Engineer: The target is a Pontibacter protein containing a Por secretion system C-terminal sorting domain.

Its sequence, possibly one domain of the whole: MEPTADITSAPAEPVAGEPVTFTAVSTYEAKGDVLSYAWEIDRGTGWESIGNKTNQLSLESTPSKEFNVRCTITANSTGCYTVYTLTPTTEPITPLPVEIIYFTAAKQGNNVLLEWATASEENNTGFEVEVSQDGFNFRKLDFVPTKNGNTVIKQVYTFKDTENGKYGTRYYRLKQIDMDGQFEYFTTKAVSFGEVSNYSLKAFPNPFEGEVNLELNADESGKLNVQVLDAMGRSVMTQQFEVSKGRSLEKITLWQSLPKGIYFVRTEMNGQANNFKLLKK

The starting minibinder, 65 residues long: MTYAQMLRISRRRFRAIGDDPELFQRFQRLLQIFLAQENSNDDEFKMDLFLAMEAIYQEYKRRRR

Backbone model:
Amino acid sequence: MEPTADITSAPAEPVAGEPVTFTAVSTYEAKGDVLSYAWEIDRGTGWESIGNKTNQLSLESTPSKEFNVRCTITANSTGCYTVYTLTPTTEPITPLPVEIIYFTAAKQGNNVLLEWATASEENNTGFEVEVSQDGFNFRKLDFVPTKNGNTVIKQVYTFKDTENGKYGTRYYRLKQIDMDGQFEYFTTKAVSFGEVSNYSLKAFPNPFEGEVNLELNADESGKLNVQVLDAMGRSVMTQQFEVSKGRSLEKITLWQSLPKGIYFVRTEMNGQANNFKLLKK
Amino acid sequence: MTYAQMLRISRRRFRAIGDDPELFQRFQRLLQIFLAQENSNDDEFKMDLFLAMEAIYQEYKRRRR
């Protein structure tokens, strides 16, 4: 009796010079049995053993020339084994256009001072400063032009948000825009114009079928924002709950014929975010 | 694979999909969650997010063929 196996990679098309992880996946059905793994790589000069004993092989740098990996999977109870081989298709490396060292947001009375620094910039036109009240939906606040869109010297930027009527938690992010119109986002920073307070949250059951309970213990009352994503990043639910100080139980219903699989959940209340996964059975 | 390594790959993917508004939005949601995991010790959750973003990138490539 031998295990059946496959090898997958993350990323699916490895990038030359960048890291890659290979995973040996087995369909062997033997409760209580242990599988052993032996990895080998061929860089064009023959197979050589790699000392990894787990179902995963990680390379810090993907070879730039054609290479092969293989894994021997042994069922320890029987000594049966199988060998599977992968010849990955690799992509050439592409330089990252902007490297941000830090991005900060600091309250200054009713204003917010944003500061960020770049280690290098390539083809950069500047940064769109965006703001959100819920951490999910952002609008443009202003655009900060680059000081030098092609540089390997550190650049520092500041922006002061002077909008009136700030309240609750205010989220900021940067949208870096290239000269060709391509862009990317950097991490979100939150600033509170109210009392910052914590909450704890437990979600059950997990796995779930149709309902998920959120058991909360909130230091202060507030609005709890909930977003649920499927494994492909689609938003399958957004909901807001009014939550009282102390212990409470909120129910979310996901009984819409959702496929089995992983769902990602983000919650936010009073400047605190929680992120976790749920499994639909 | 480390968080920093996964983040570099994901940033490259995100830039590549910028001309598909639907996939861009889906990738952005996952990336926002992933960015929040910098100091987390939950390696399985980080890998699950990374693989979800990679799946969006593979869908992007399929659409362009």
């Amino acid at each position: 009796m031998e295990p059946t196996a496959d090898i997958t990679s993350a990323p699916a098309e490895p990038v030359a010079g960048e890291p890659v992880t290979f995973t040996a996946v087995s369909t062997y059905e033997a409760k209580g049995d242990v599988l052993s793994y032996a990895w080998e790589i061929d860089r064009g000069t023959g197979w050589e053993s790699i000392g990894n004993k787990t179902n995963q092989l990680s390379l810090e740098s993907t070879p730039s020339k054609e290479f092969n990996v293989r894994c021997t999977i042994t069922a320890n109870s029987t000594g049966c084994y199988t060998v599977y081989t992968l010849t990955p298709t690799t992509e050439p490396i592409t330089p990252l256009p902007v490297e941000i060292i830090y991005f900060t947001a600091a309250k200054q009375g009713n204003n917010v001072l944003l500061e960020w620094a770049t280690a290098s910039e390539e083809n950069n036109t500047g940064f769109e400063v965006e703001v959100s009240q819920d951490g999910f939906n952002f609008r443009k606040l202003d655009f900060v032009p680059t000081k030098n869109g092609n540089t390997v010297i550190k650049q520092v930027y500041t922006f002061k948000d002077t909008e009136n009527g700030k309240y609750g938690t205010r989220y900021y992010r940067l949208k870096q825009i290239d000269m060709d119109g391509q862009f990317e986002y950097f991490t979100t920073k939150a600033v509170s114009f109210g009392e910052v307070s914590n909450y704890s949250l437990k979600a059950f059951p997990n796995p779930f079928e149709g309902e998920v309970n959120l058991e909360l213990n909130a230091d202060e009352s507030g609005k709890l924002n909930v977003q649920v994503l499927d494994a492909m990043g689609r938003s399958v639910m957004t909901q807001q709950f009014e939550v009282s100080k102390g212990r409470s139980l909120e129910k979310i219903t996901l009984w819409q014929s959702l496929p089995k699989g992983i769902y990602f959940v983000r919650t936010e209340m009073n400047g605190q975010a929680n992120n976790f996964k749920l499994l639909k059975k | 694979m480390t968080y920093a390594q996964m983040l570099r790959i994901s940033r490259r993917r995100f830039r590549a999909i910028g001309d598909d508004p639907e996939l861009f939005q889906r990738f952005q949601r996952l990336l926002q969650i992933f960015l929040a995991q910098e100091n987390s010790n939950d390696d399985e959750f980080k890998m699950d997010l990374f693989l979800a973003m990679e799946a969006i990138y593979q869908e992007y490539k399929r659409r362009r063929r």

Where does it sit?

Analyst: Across strands and loops. Binder helix 1 meets an acidic area around target Glu18 and Glu184, while helices 2 and 3 cover target Met232, Phe264 and Lys277. All structures and binding effects here are inferred by computation, not observed.

Engineer: Is Ile33→Asp likely to make the binder stickier toward the target?

Analyst: No, it is predicted to be far less sticky. Ile33, on helix 2, rests against target Arg266 and Asn275. The variant has no reliable pose, but a short, charged side chain plausibly cannot replace that packing. The starting design remains the template, our running best.

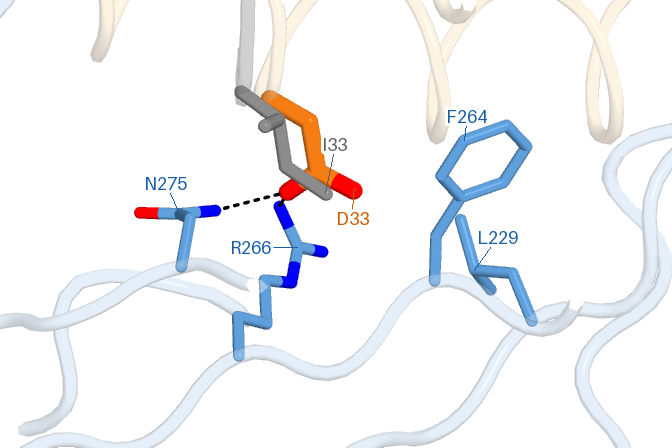
Ile33→Asp near target Arg266 and Asn275, with the old side chain gray, the new one orange and target residues blue. In every panel, a dashed line is a polar contact in that particular model; the description keeps to bonds found in a majority of the models.

Engineer: Hypothetically, would Asp48→Gly make binding worse or better?

Analyst: Far worse, by prediction. Asp48, on helix 3, lies against target Phe264 and forms a salt bridge with target Lys277. With glycine, no dependable complex emerges. Losing those contacts may be the cause, and glycine can also loosen a helix.

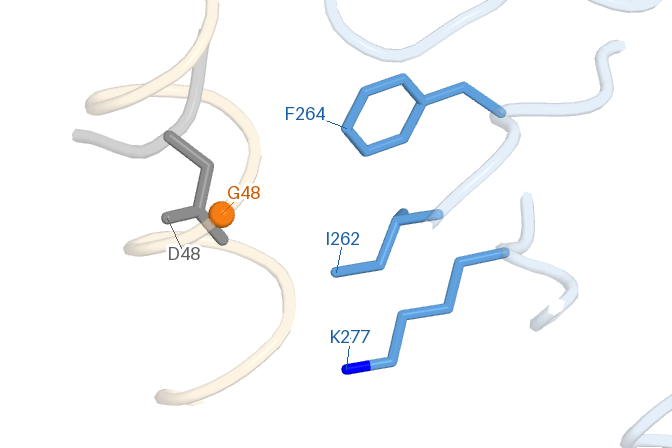
Asp48→Gly beside target Ile262, Phe264 and Lys277.

Engineer: If we introduce Arg15→Met, should we expect the binder to improve?

Analyst: No, expect no meaningful change. Arg15, on helix 1, pairs with target Asp178 and Glu184 and hydrogen-bonds to target Gln176. Methionine only grazes target Leu96 and Glu184, and other helix 1 contacts lapse. The contacts don't explain this tolerance. A tie leaves the template unchanged.

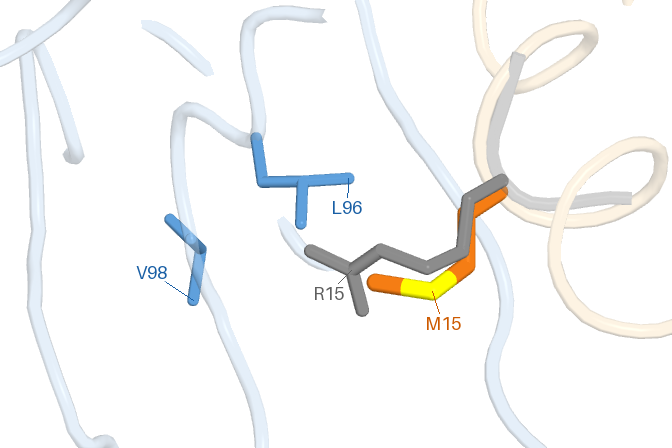
Arg15→Met near target Leu96 and Val98, with the old binder overlaid on the new pose.

Engineer: Which direction does affinity move with Ala52→Ser?

Analyst: Upward, in the prediction. Both residues sit against target Phe264 from helix 3, but serine adds a hydrogen bond to the backbone of target Ala231. A small hydroxyl seems to suit this spot, even though contacts with target Ala10 and Ala12 drop away. Ser52 enters the template.

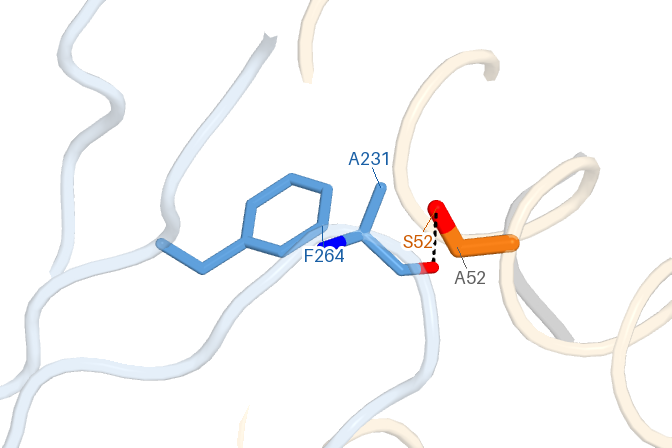
Ala52→Ser with target Ala231 and Phe264.

Engineer: Is Gln28→Phe likely to make the binder stickier?

Analyst: Yes, stickier as modelled. This helix 2 position leans on target Tyr185 before and after, and an aromatic ring probably matches the tyrosine better than a flexible, polar amide. Binder Gln58 also regains contact with target Ala12. Phe28 is kept.

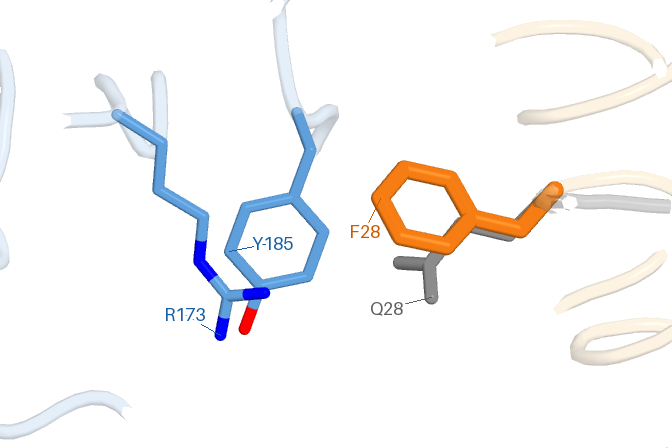
Gln28→Phe with target Arg173 and Tyr185.

Engineer: Would Ile33→Arg make this template worse at binding or better?

Analyst: The prediction is much worse. Isoleucine here touches target Asn275, while the arginine variant cannot be placed with confidence. Since aspartate fails too, I infer that the position needs compact, nonpolar packing rather than a charge of either sign.

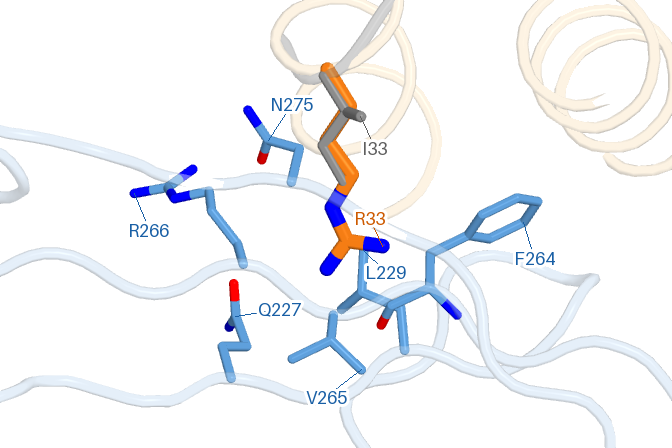
Ile33→Arg near target Leu229, Phe264, Arg266 and Asn275, with the variant overlaid on the earlier pose.

Engineer: Should we expect an improvement from Arg65→Gln?

Analyst: No, expect about the same binding. This is the binder's terminal residue, in a loop, and neither side chain holds a lasting contact with the target, which probably explains the indifference. Arg65 stays.

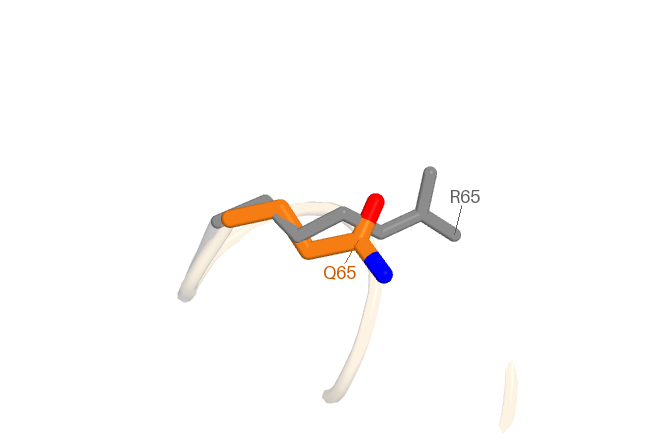
Arg65→Gln, with the old binder overlaid on the new pose and no target residue close enough to draw.

Engineer: Which way does affinity go with Phe50→Leu?

Analyst: Predicted affinity essentially stays put. Phe50, on helix 3, only brushes target Pro11, and leucine makes no persistent contact, so there seems little to lose. Elsewhere, binder Phe28 picks up target Phe138, while the start of helix 1 loses contacts with target Glu18 and Pro19. The mutation is set aside.

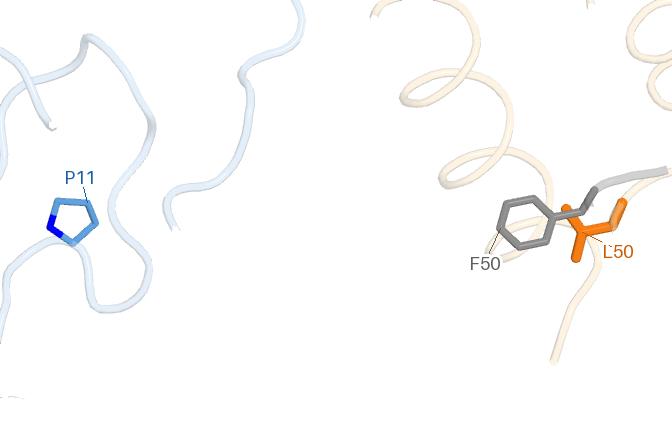
Phe50→Leu beside target Pro11.

Engineer: Is the binder likely to be stickier with Arg13→Lys?

Analyst: No, it is predicted to be about as sticky. Arg13, on helix 1, forms a salt bridge with target Glu91 and a hydrogen bond to the backbone of target Glu13. Lysine keeps the charge but sustains neither link. Those links may be worth little because water competes for them. The template keeps arginine.

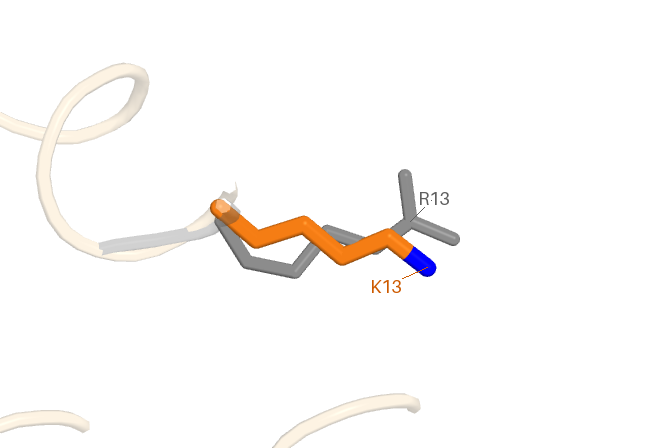
Arg13→Lys, with the old binder superimposed on the new pose and no target residue within drawing range.

Engineer: Hypothetically, is binding worse or better with Ile56→Val?

Analyst: Neither, as computed. Both side chains reach from helix 3 to target Met232. Valine is a carbon smaller but still branched and nonpolar, which apparently suffices. Ile56 stays.

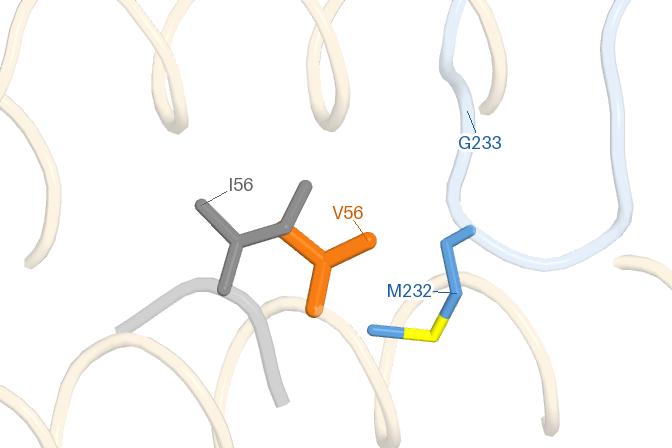
Ile56→Val beside target Met232 and Gly233.

Engineer: If we introduce Phe24→Gln, should the binder improve?

Analyst: Yes, improvement is expected. Phe24, on helix 2, lies against target Phe183 and Tyr185, whereas glutamine just skims Phe183. Reduced packing doesn't itself explain a gain. However, binder Arg11 acquires a salt bridge with target Glu99, so removing the ring may let the binder settle differently. Gln24 joins the template.

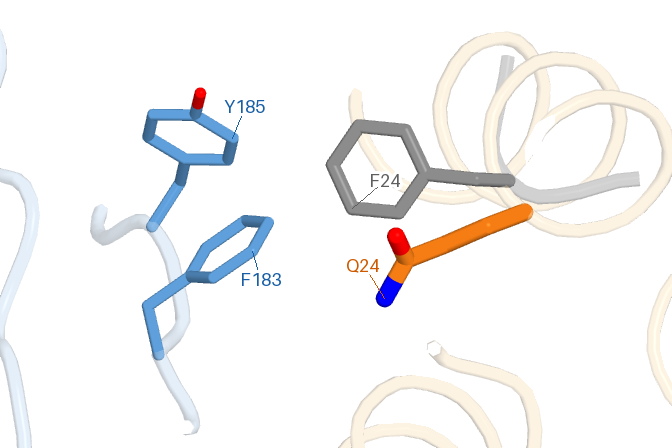
Phe24→Gln with target Phe183 and Tyr185.

Engineer: In which direction does Tyr57→Asn move affinity?

Analyst: Downward, by prediction. In this template Tyr57, on helix 3, hydrogen-bonds to target Glu91. Asparagine, presumably too short to reach, finds no stable partner, and the bridge from binder Arg11 to target Glu99 also disappears. Tyrosine is retained.

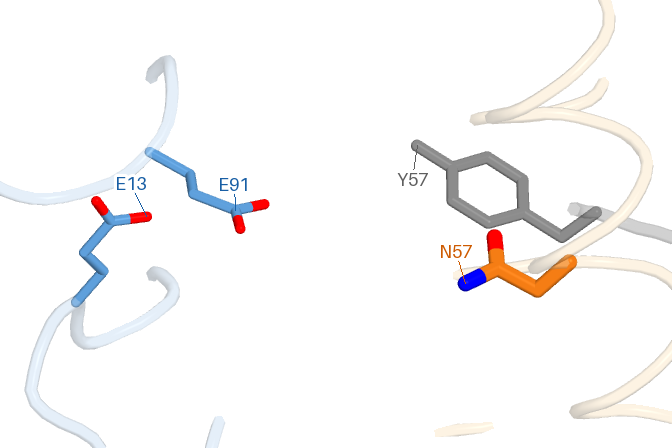
Tyr57→Asn near target Glu13 and Glu91.

Engineer: Is Gln37→Lys likely to make the binder stickier?

Analyst: No, expect it to be less sticky. Gln37, on helix 2, hardly reaches target Asn275, while lysine hydrogen-bonds to that residue's backbone. But binder Arg12 and Lys61 lose their salt bridges to target Glu18 and Glu13, and binder Gln5 leaves target Pro19. Those distant losses may outweigh the local gain, so Gln37 stays.

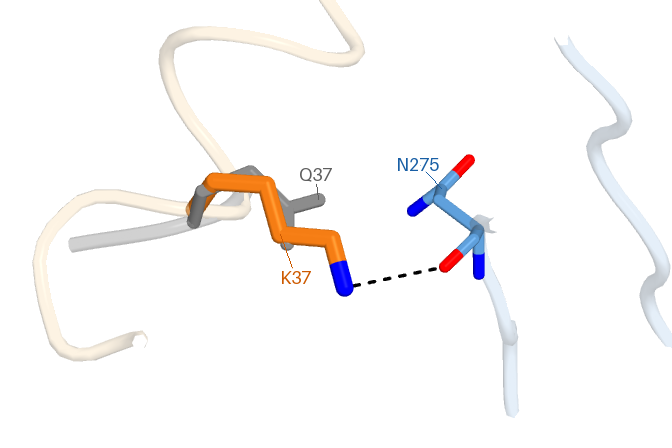
Gln37→Lys beside target Asn275.

Engineer: Would Arg64→Lys make binding worse or better?

Analyst: Neither, according to the prediction. At the end of helix 3, neither residue engages the target consistently, and the charge is preserved. Added packing elsewhere, on target Glu184 and Ala10, brings no evident benefit. The template is unchanged.

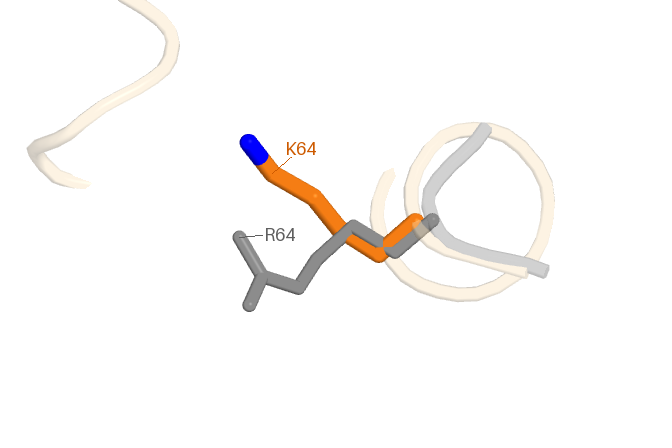
Arg64→Lys, with no target residue near enough to show.

Engineer: Which design comes out best across the trials?

Analyst: The one carrying Phe24→Gln/Gln28→Phe/Ala52→Ser. It is predicted to bind far better than the start, with a confidently modelled interface.

Its sequence: MTYAQMLRISRRRFRAIGDDPELQQRFFRLLQIFLAQENSNDDEFKMDLFLSMEAIYQEYKRRRR

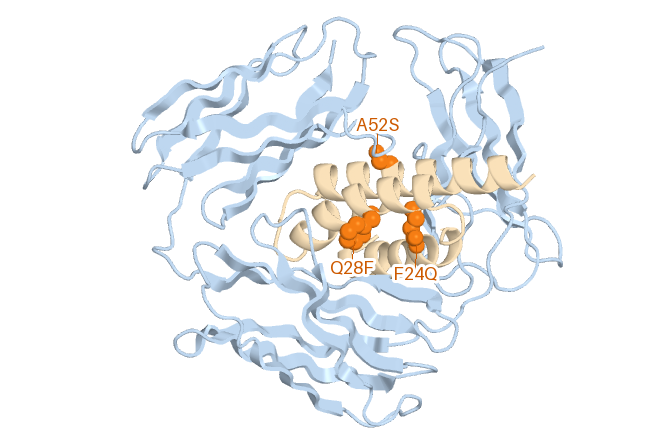
The whole complex, with the target pale blue, the binder pale orange and the Phe24→Gln/Gln28→Phe/Ala52→Ser side chains as orange spheres.

Engineer: So what does this target want from a binder?

Analyst: Around target Phe264, Asn275 and Lys277, the predictions favor nonpolar isoleucine at binder position 33, aspartate at 48 for the salt bridge, and a small hydrogen-bonding serine at 52. Binder Leu30, Phe45 and Leu49 also pack there, though no trial tests them. Elsewhere they favor an aromatic ring at 28 against target Tyr185, glutamine over phenylalanine at 24, and tyrosine at 57 to reach target Glu91.

Helix 1 offers arginines to the target's acidic residues, yet positions 13 and 15 tolerate the replacements tried, as do 50, 56, 64 and 65. The predictions argue against either charge at 33, glycine at 48, asparagine at 57 and lysine at 37, where a new hydrogen bond comes with losses across the interface.